# Mutating a nanobody against a mycobacterial DUF1330 protein

The target is a DUF1330 domain-containing protein from Mycobacteriaceae, possibly a single domain of the full protein: MTELPDISGALNDFPADAPVQMVNLLKFKEPDGLDSYLQYGAGVAPLLERAGAKVRYGGSMPAVLLGEEAKPWWDVILIVEYPTPAAFLEMVTSEEYAAVHVHRAAALERGELIATSNWPLTA

The starting binder is a nanobody of 113 residues: QVQLQESGGGLVQPGGSLRLSCAASGTIDDSHTLGWYRQAPGKERELVASIMFGLLPIYAESVEGRFTISRDNVKNTLYLQMNSLKPEDTAMYYCRDYRSDSWGQGTQVTVSS

Predicted starting complex, target first:
Amino acid sequence: MTELPDISGALNDFPADAPVQMVNLLKFKEPDGLDSYLQYGAGVAPLLERAGAKVRYGGSMPAVLLGEEAKPWWDVILIVEYPTPAAFLEMVTSEEYAAVHVHRAAALERGELIATSNWPLTA
Amino acid sequence: QVQLQESGGGLVQPGGSLRLSCAASGTIDDSHTLGWYRQAPGKERELVASIMFGLLPIYAESVEGRFTISRDNVKNTLYLQMNSLKPEDTAMYYCRDYRSDSWGQGTQVTVSS
């Protein structure tokens, strides 16, 4: 309900000239949700490239090693870095994105998109 | 329209290896989502492996750790390296391009002693 309309407000507190890392936590519908998500992936890939985005990590088969839950609710984590919050907003508000977003919506039983900023850790 | 042609199937003993190739008639690049599917007789076609965003391999749980998907954009070819093959891997294997919704003709893999 509030996913797209609330996005610009939530990003106002992020540094405008710094990268933002979007954490996607995804649970796919059975039986065909992953196929729909792969369709979305095919459609969004050129938009990601145009936005200057980079896929930093994709993970599956999560297991809880420390915590109270036996298993996370999600199947897959996907972390995508955008060069600025504006680059992300321009992509997700475009007509081209709307055309492929239907495949993402069809894919997911549940999804979360969480914006983060770089935590400057020293090696 | 992208046309896809699979090759590399055959008869192999359990524990053996095969490398499947899928040649594309057009340019494939990082923007294509390509995948391998398989279909055993009397069963529905199922996803085996795919490369999303040109770099994220995705595998069915049944083949994880045994199969490796890769691609060569210069040769316009998608590969599936299949190791530690089991009789349950016996199927017709198909290549798919999600962008054009194109399928290849398939290549048979038979795992039998």
């Amino acid at each position: 309900m509030t996913e797209l309309p609330d996005i610009s407000g939530a990003l106002n507190d992020f540094p405008a000239d710094a990268p933002v890392q979007m954490v996607n936590l995804l649970k796919f519908k059975e039986p065909d949700g992953l196929d729909s998500y792969l369709q979305y992936g095919a459609g969004v890939a050129p938009l990601l490239e145009r936005a200057g985005a980079k896929v930093r990590y994709g993970g599956s088969m999560p297991a809880v090693l420390l915590g109270e839950e036996a298993k996370p609710w999600w199947d897959v984590i996907l972390i995508v870095e955008y060069p600025t919050p504006a680059a992300f907003l321009e992509m997700v508000t475009s007509e081209e994105y709307a055309a492929v977003h239907v495949h993402r919506a069809a894919a997911l039983e549940r999804g979360e998109l969480i914006a983060t900023s770089n935590w400057p850790l020293t090696a | 329209q992208v046309q896809l042609q699979e090759s590399g199937g055959g008869l192999v003993q359990p524990g053996g290896s095969l490398r499947l190739s899928c040649a594309a008639s057009g340019t494939i690049d990082d923007s294509h989502t390509l995948g391998w599917y398989r279909q055993a007789p009397g069963k529905e076609r199922e996803l085996v492996a795919s490369i999303m965003f040109g770099l994220l391999p995705i595998y069915a749980e049944s083949v994880e750790g045994r199969f490796t998907i890769s691609r060569d954009n210069v040769k316009n070819t998608l590969y599936l390296q299949m190791n530690s093959l089991k009789p349950e891997d016996t199927a017709m294997y198909y290549c798919r391009d999600y962008r054009s919704d194109s399928w290849g003709q398939g290549t048979q893999v038979t795992v039998s002693s």

Residues are numbered sequentially along each chain, not by an antibody scheme. All structures and binding outcomes here are computed, and none has been measured.

The site is a helical stretch of the target, from L34 to L48, and the strand residues beside it. In the starting model, target L38 is surrounded by binder T33, L47, S50, M52 and Y98. Binder F53, in CDR2, lies across target G41, V44, A45, L48 and V55. Binder I58 touches target L34, and Y37 of the nanobody framework hydrogen-bonds to target D35. Each design is compared with its parent, the best sequence up to that point.

## Design 1: L55Y and Y98F

Together, L55Y and Y98F give a better predicted binder. In CDR2, L55 makes no consistent contact, whereas the tyrosine rests against target V55 and hydrogen-bonds to its backbone. In CDR3, F98 keeps the contact with target L38 without the hydroxyl. Binder E61 also meets target M61, while binder T33 loses target L38 and binder F53 loses target A45. Either mutation could account for the gain, and both go into the new parent.

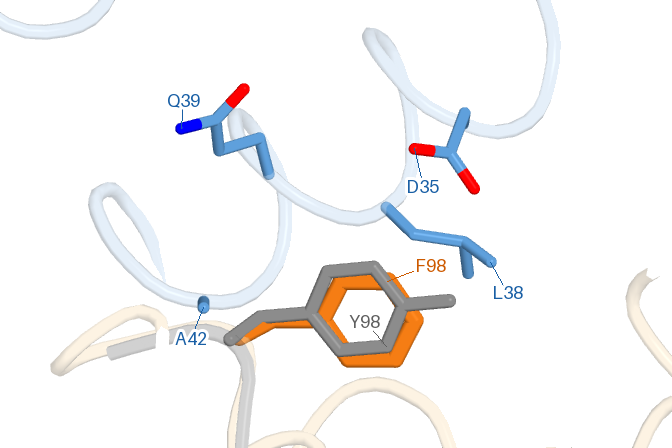
Y98F beside target D35, L38, Q39 and A42, with the old side chain in gray, the new one in orange and target residues in blue. Here and below, any dashes link polar atoms that lie close in one sampled model; a bond that most other predictions lack is treated as absent in the text.

## Design 2: L56D and F98L

With L56D and F98L, the nanobody is predicted to bind far more weakly. In the parent, binder L56 grazes target V55 and L78, and binder F98 rests on target L38. The variant cannot be placed reliably, so its contacts are unknown. A carboxylate beside nonpolar residues may be costly, as may the loss of the ring, and the two cannot be separated. The parent stays.

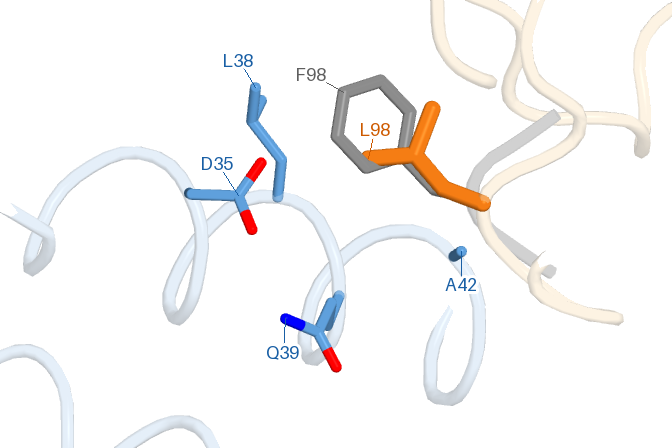
F98L with target D35, L38, Q39 and A42.

## Design 3: F53E

F53E alone makes a much poorer predicted binder and is dropped. The phenylalanine covers target G41, V44, L48 and V55, and with glutamate the model finds no convincing binding mode. Those target side chains offer nothing to compensate a buried charge, so the mutation probably adds a desolvation cost while removing hydrophobic contact.

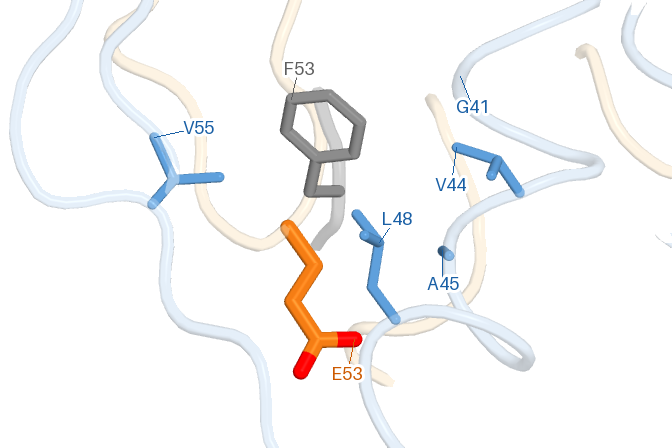
F53E with target G41, V44, A45, L48 and V55.

## Design 4: S31P and F53K

Predicted binding is also far weaker with S31P and F53K, and neither is kept. Binder S31, in CDR1, only brushes target A45 in the parent, and the variant has no dependable placement. Lysine plausibly suits the nonpolar patch under binder F53 no better than glutamate does, though proline may also disturb CDR1.

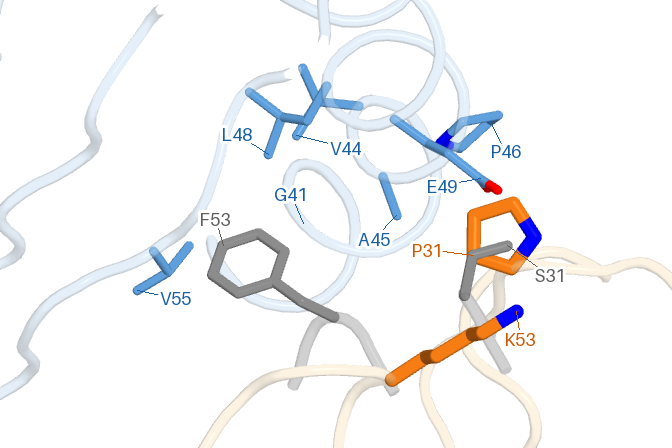
F53K and S31P, laid onto the parent's pose, near target G41, V44, A45, L48 and V55.

## Design 5: Y55M

Y55M leaves predicted binding about the same. Methionine cannot make the tyrosine's hydrogen bond to the backbone of target V55, and it only skims that residue. Binder T33 and F53 regain target L38 and A45 respectively, binder L56 reaches target G58, and binder E61 leaves target M61. Either these shifts compensate or the hydrogen bond is worth little. The parent keeps its tyrosine.

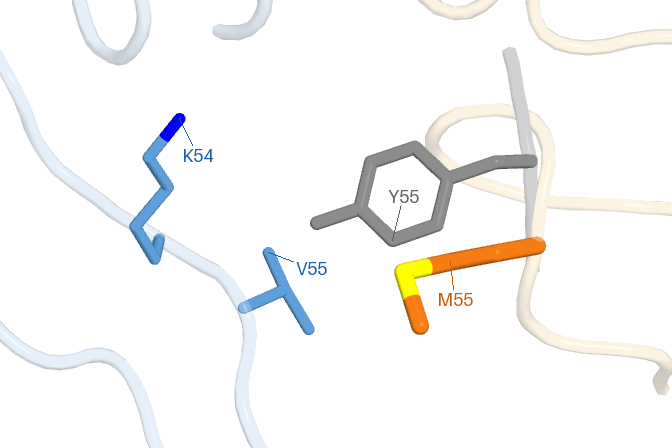
Y55M beside target K54 and V55.

## Design 6: Y55W and F98Y

The pair Y55W and F98Y is predicted to bind about as tightly as the parent. Tryptophan still leans on target V55, without the hydrogen bond, and the restored tyrosine touches target Q39 and A42 as well as L38. Binder L56 and I58 pick up target G58 and L34 respectively, while binder E61 loses target M61. Both positions seem to accept another aromatic residue, unless opposing effects cancel. The parent is unchanged.

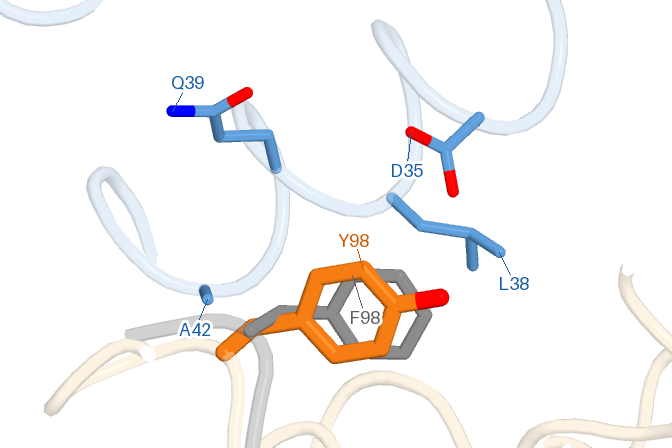
F98Y with target D35, L38, Q39 and A42.

## Design 7: S31G and F53S

Combining S31G with F53S produces a far poorer predicted binder, which is set aside. Its position on the target is uncertain. Serine is too small and polar to replace a ring over target V44, L48 and V55, which seems a larger loss than the faint contact between binder S31 and target A45. Added flexibility from the glycine could also contribute.

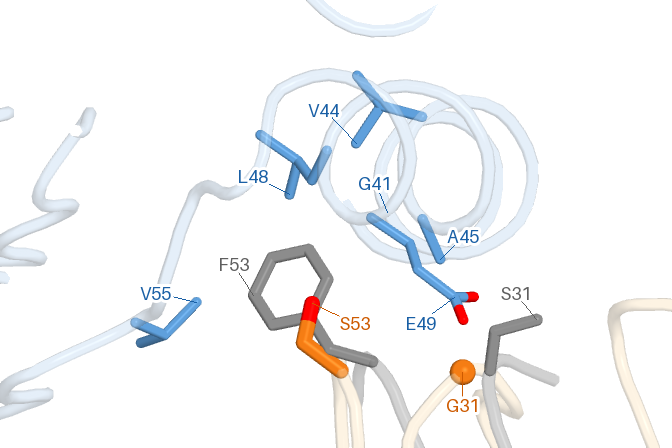
F53S and S31G near target G41, V44, A45, L48 and V55.

## Design 8: R99K

R99K makes no appreciable difference to predicted binding. Arginine and lysine are both long and positively charged, and each makes only glancing contact with target A42. This conservative exchange in CDR3 is not carried forward.

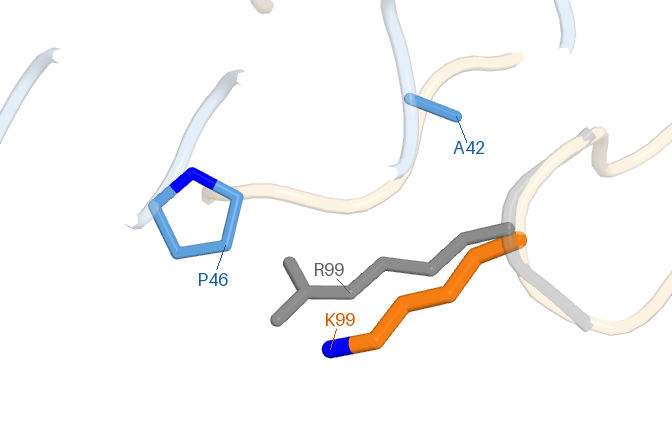
R99K beside target A42 and P46.

## Design 9: R99N

With R99N, the nanobody is predicted to bind more tightly. Asparagine settles against target A42, which arginine hardly reaches. Binder T33 also gains contact with target L38, binder L56 with target G58, and binder I58 with target L34. A short, neutral side chain may fit beside this small helical residue more easily than a long cation. This design becomes the parent.

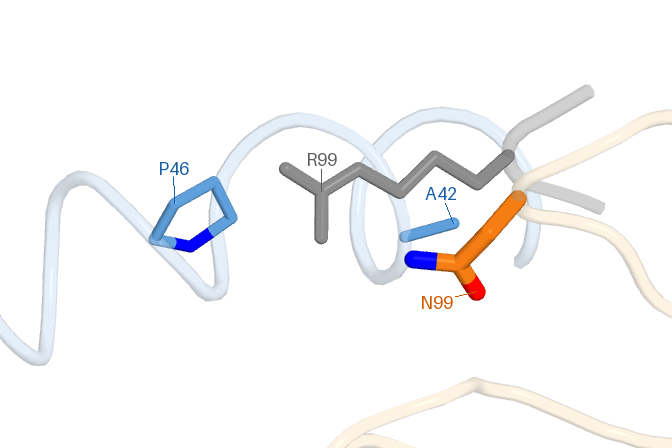
R99N beside target A42 and P46.

## Design 10: F53L

F53L is a poorer predicted binder than the new parent. Leucine keeps target G41, A45 and L48 but loses V44 and V55. Since this mutation is made alone, it suggests that hydrophobicity is not sufficient here: the side chain also needs the reach to span from helix to strand. Phenylalanine stays.

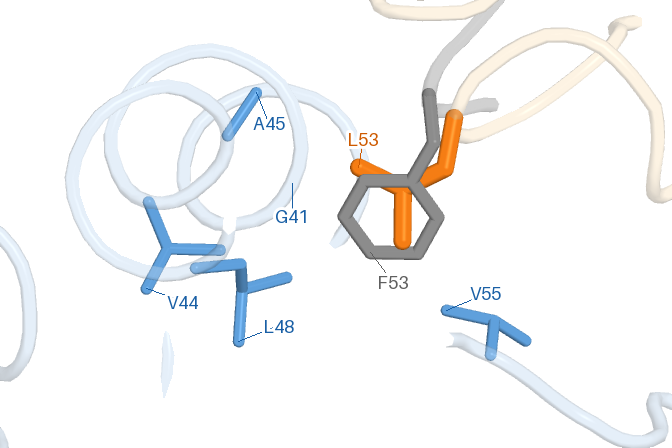
F53L with target G41, V44, A45, L48 and V55.

## Design 11: S50Q and F53N

The design carrying S50Q and F53N is predicted to bind much more weakly and goes no further. It yields no trustworthy model of the complex. Glutamine may crowd target L38, which binder S50 already touches, and asparagine would put a polar amide on the nonpolar surface that binder F53 covers. Either could be responsible.

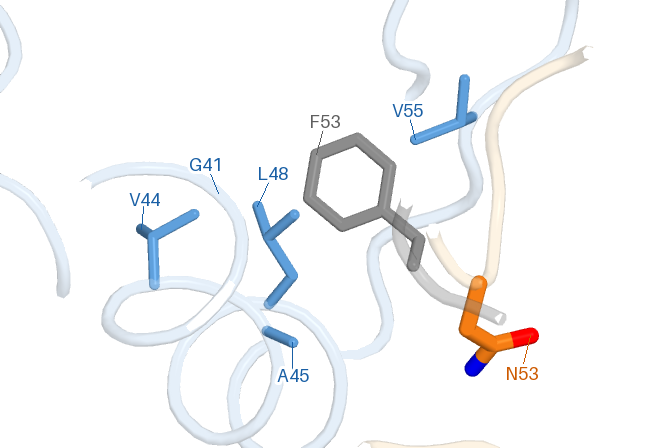
F53N, laid onto the parent's pose, with target G41, V44, A45, L48 and V55.

## Design 12: M52L and P57T

Predicted binding is essentially unchanged by M52L and P57T. Leucine meets the same target residues as methionine, Y37, L38 and G41, so another aliphatic side chain appears to serve. Binder position 57 has no lasting contact as either proline or threonine. The binder's Y37 draws closer to target D35, but with no overall gain the parent is retained.

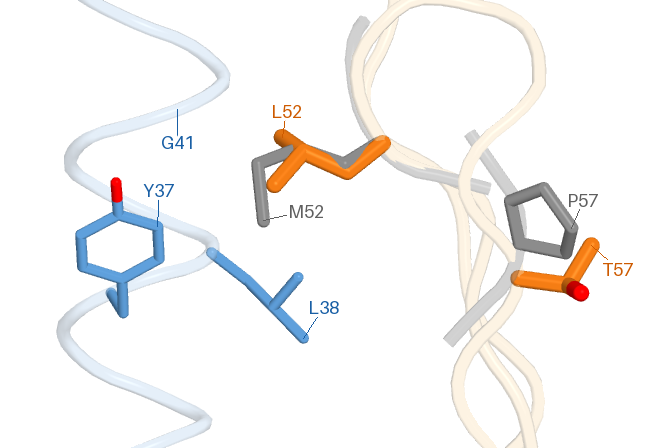
M52L and P57T, with target Y37, L38 and G41.

## Design 13: S50G and I58F

S50G with I58F gives a far better predicted binder. Where isoleucine touches only target L34, phenylalanine nestles among target F28, L34, Y37, L38 and L78, a hydrophobic pocket between helix and strands. Glycine gives up most of the serine's contact with target L38 and may make room for the ring, although neither mutation is tested alone.

Nearby, binder T33 gains a hydrogen bond to the backbone of target A42, and the binder's Y37 fits against target D35. Binder L56 shifts from target G58 to V55. Binder F53 loses target G41, and binder Y55 loses its backbone hydrogen bond, which is evidently dispensable here. Both mutations enter the parent.

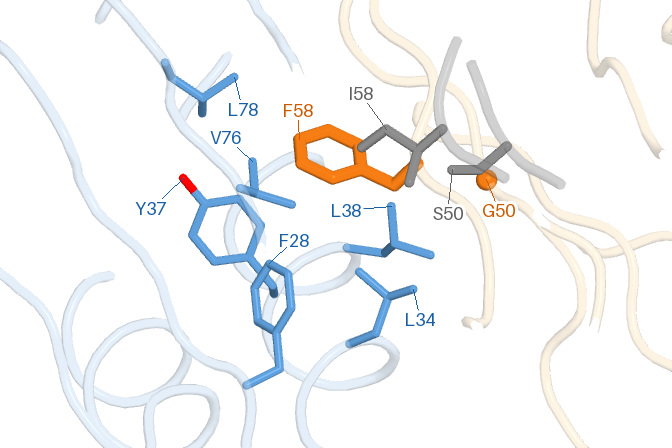
I58F and S50G with target F28, L34, Y37, L38, V76 and L78.

## Design 14: F53Y and N99D

F53Y and N99D together weaken predicted binding, so the parent stands. Tyrosine keeps the phenylalanine's contacts and adds target G41. Binder N99 hydrogen-bonds to the backbone of target A42 in this parent, but aspartate, which lacks the amide donor, loses that bond and most of the contact. Binder F58 also slips off target L38, while binder R96 gains a hydrogen bond to target Q39. The contacts point toward N99D, but a cost from the tyrosine hydroxyl cannot be excluded.

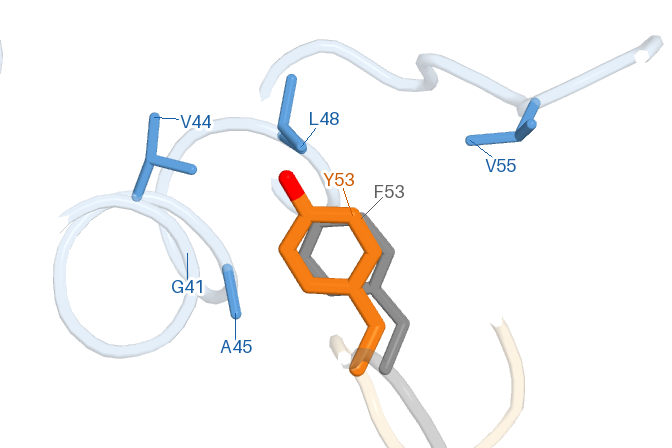
F53Y with target G41, V44, A45, L48 and V55.

## Design 15: G50W

On its own, G50W is a far poorer predicted binder, and the model cannot settle on a complex. Glycine sits just within reach of target L38, near the pocket occupied by binder F58. There is probably no room for an indole, so glycine is kept.

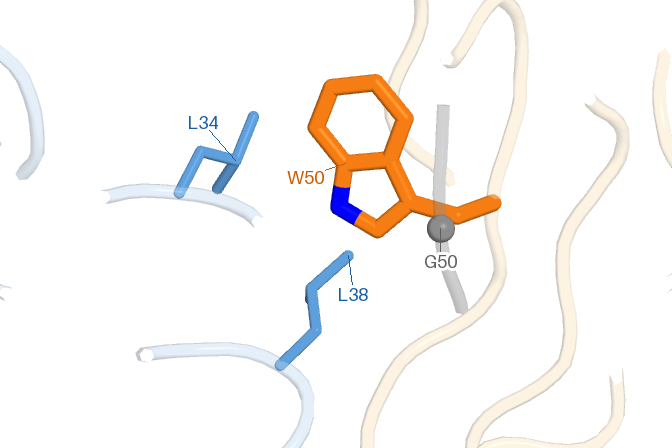
G50W beside target L34 and L38.

## Design 16: I51H and F53V

The nanobody with I51H and F53V is predicted to bind far more weakly. Histidine, like isoleucine, scarcely meets target L38. Valine retains target A45 but loses V44, L48 and V55. Binder Y55 also leaves target V55, binder F58 trades target L38 for V76, and binder N99 loses its hydrogen bond. An undersized residue at binder position 53 fits the leucine result, though histidine may also disturb the nanobody's own packing. Neither is adopted.

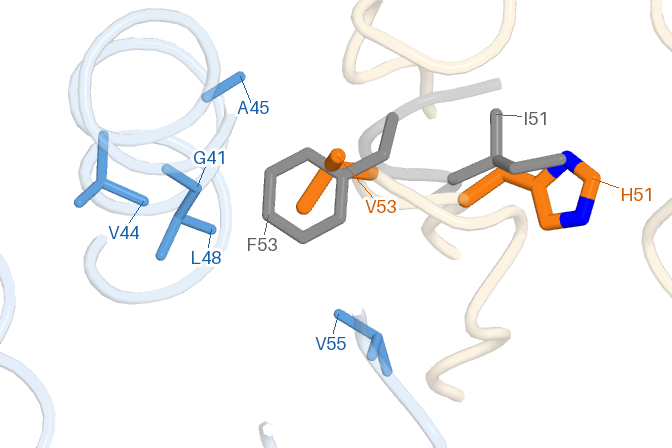
F53V and I51H near target G41, V44, A45, L48 and V55.

## Design 17: Y55W and F98K

Y55W with F98K makes a poorer predicted binder and is not kept. Tryptophan maintains the contact with target V55, although binder L56 loses it. Lysine still lies along target L38 and Q39, and adds a salt bridge to target D35 and a hydrogen bond to Q39. The contacts alone do not explain the decline. Because Y55W appears tolerated in design 6, lysine is the likelier cause, perhaps because its polar bonds do not repay desolvation and the loss of the ring.

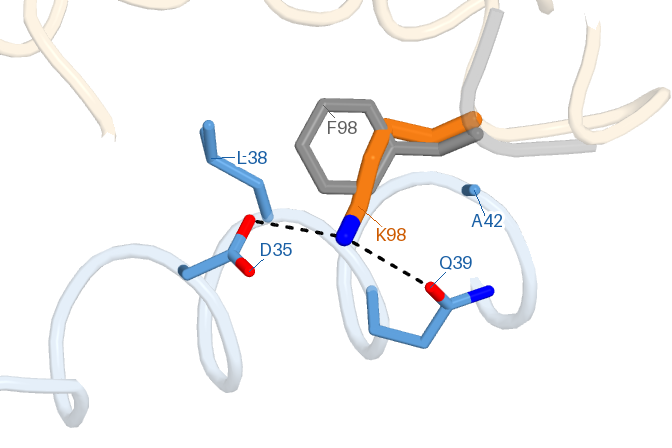
F98K with target D35, L38, Q39 and A42.

## What this target wants from a binder

The best design overall is design 13, which carries S50G, L55Y, I58F, Y98F and R99N. It has a confidently modelled interface and is predicted to bind far more tightly than the starting nanobody.

Its sequence is: QVQLQESGGGLVQPGGSLRLSCAASGTIDDSHTLGWYRQAPGKERELVAGIMFGYLPFYAESVEGRFTISRDNVKNTLYLQMNSLKPEDTAMYYCRDFNSDSWGQGTQVTVSS

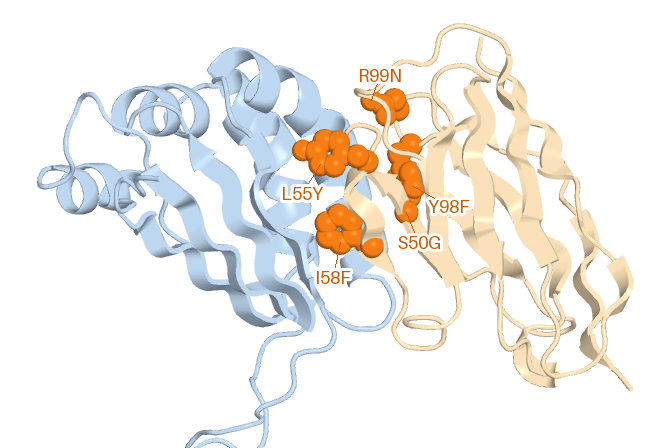
The final complex, with the target in pale blue, the binder in pale orange and side chains that differ from the start as orange spheres.

The predictions favor aromatic side chains in CDR2 on two hydrophobic patches. Binder F53 spans target V44, A45, L48 and V55, and every design that replaces it fares worse. Binder F58 fills the pocket of target F28, L34, Y37, L38 and L78, best accompanied by glycine at binder position 50.

Around target L38, the models favor nonpolar cover from binder L47, methionine or leucine at 52, and an aromatic residue at 98. Beside target A42, they prefer asparagine at binder position 99 to a long cation, and both N99 and binder T33 hydrogen-bond to the target backbone there. Binder Y37 and R96 engage target D35, and binder E64 meets target S60 and M61, though none of these is tested by mutation. Nor is binder E61, which sits close to the like charge of target E30. Binder position 55 appears permissive among large hydrophobic residues.

The predictions argue against small or charged residues at binder position 53 and against bulk at 50. Less certainly, since those mutations come in pairs, they disfavor charge at 56, 98 and 99. On this surface, well-fitted hydrophobic contact appears to count for more than added polar bonds.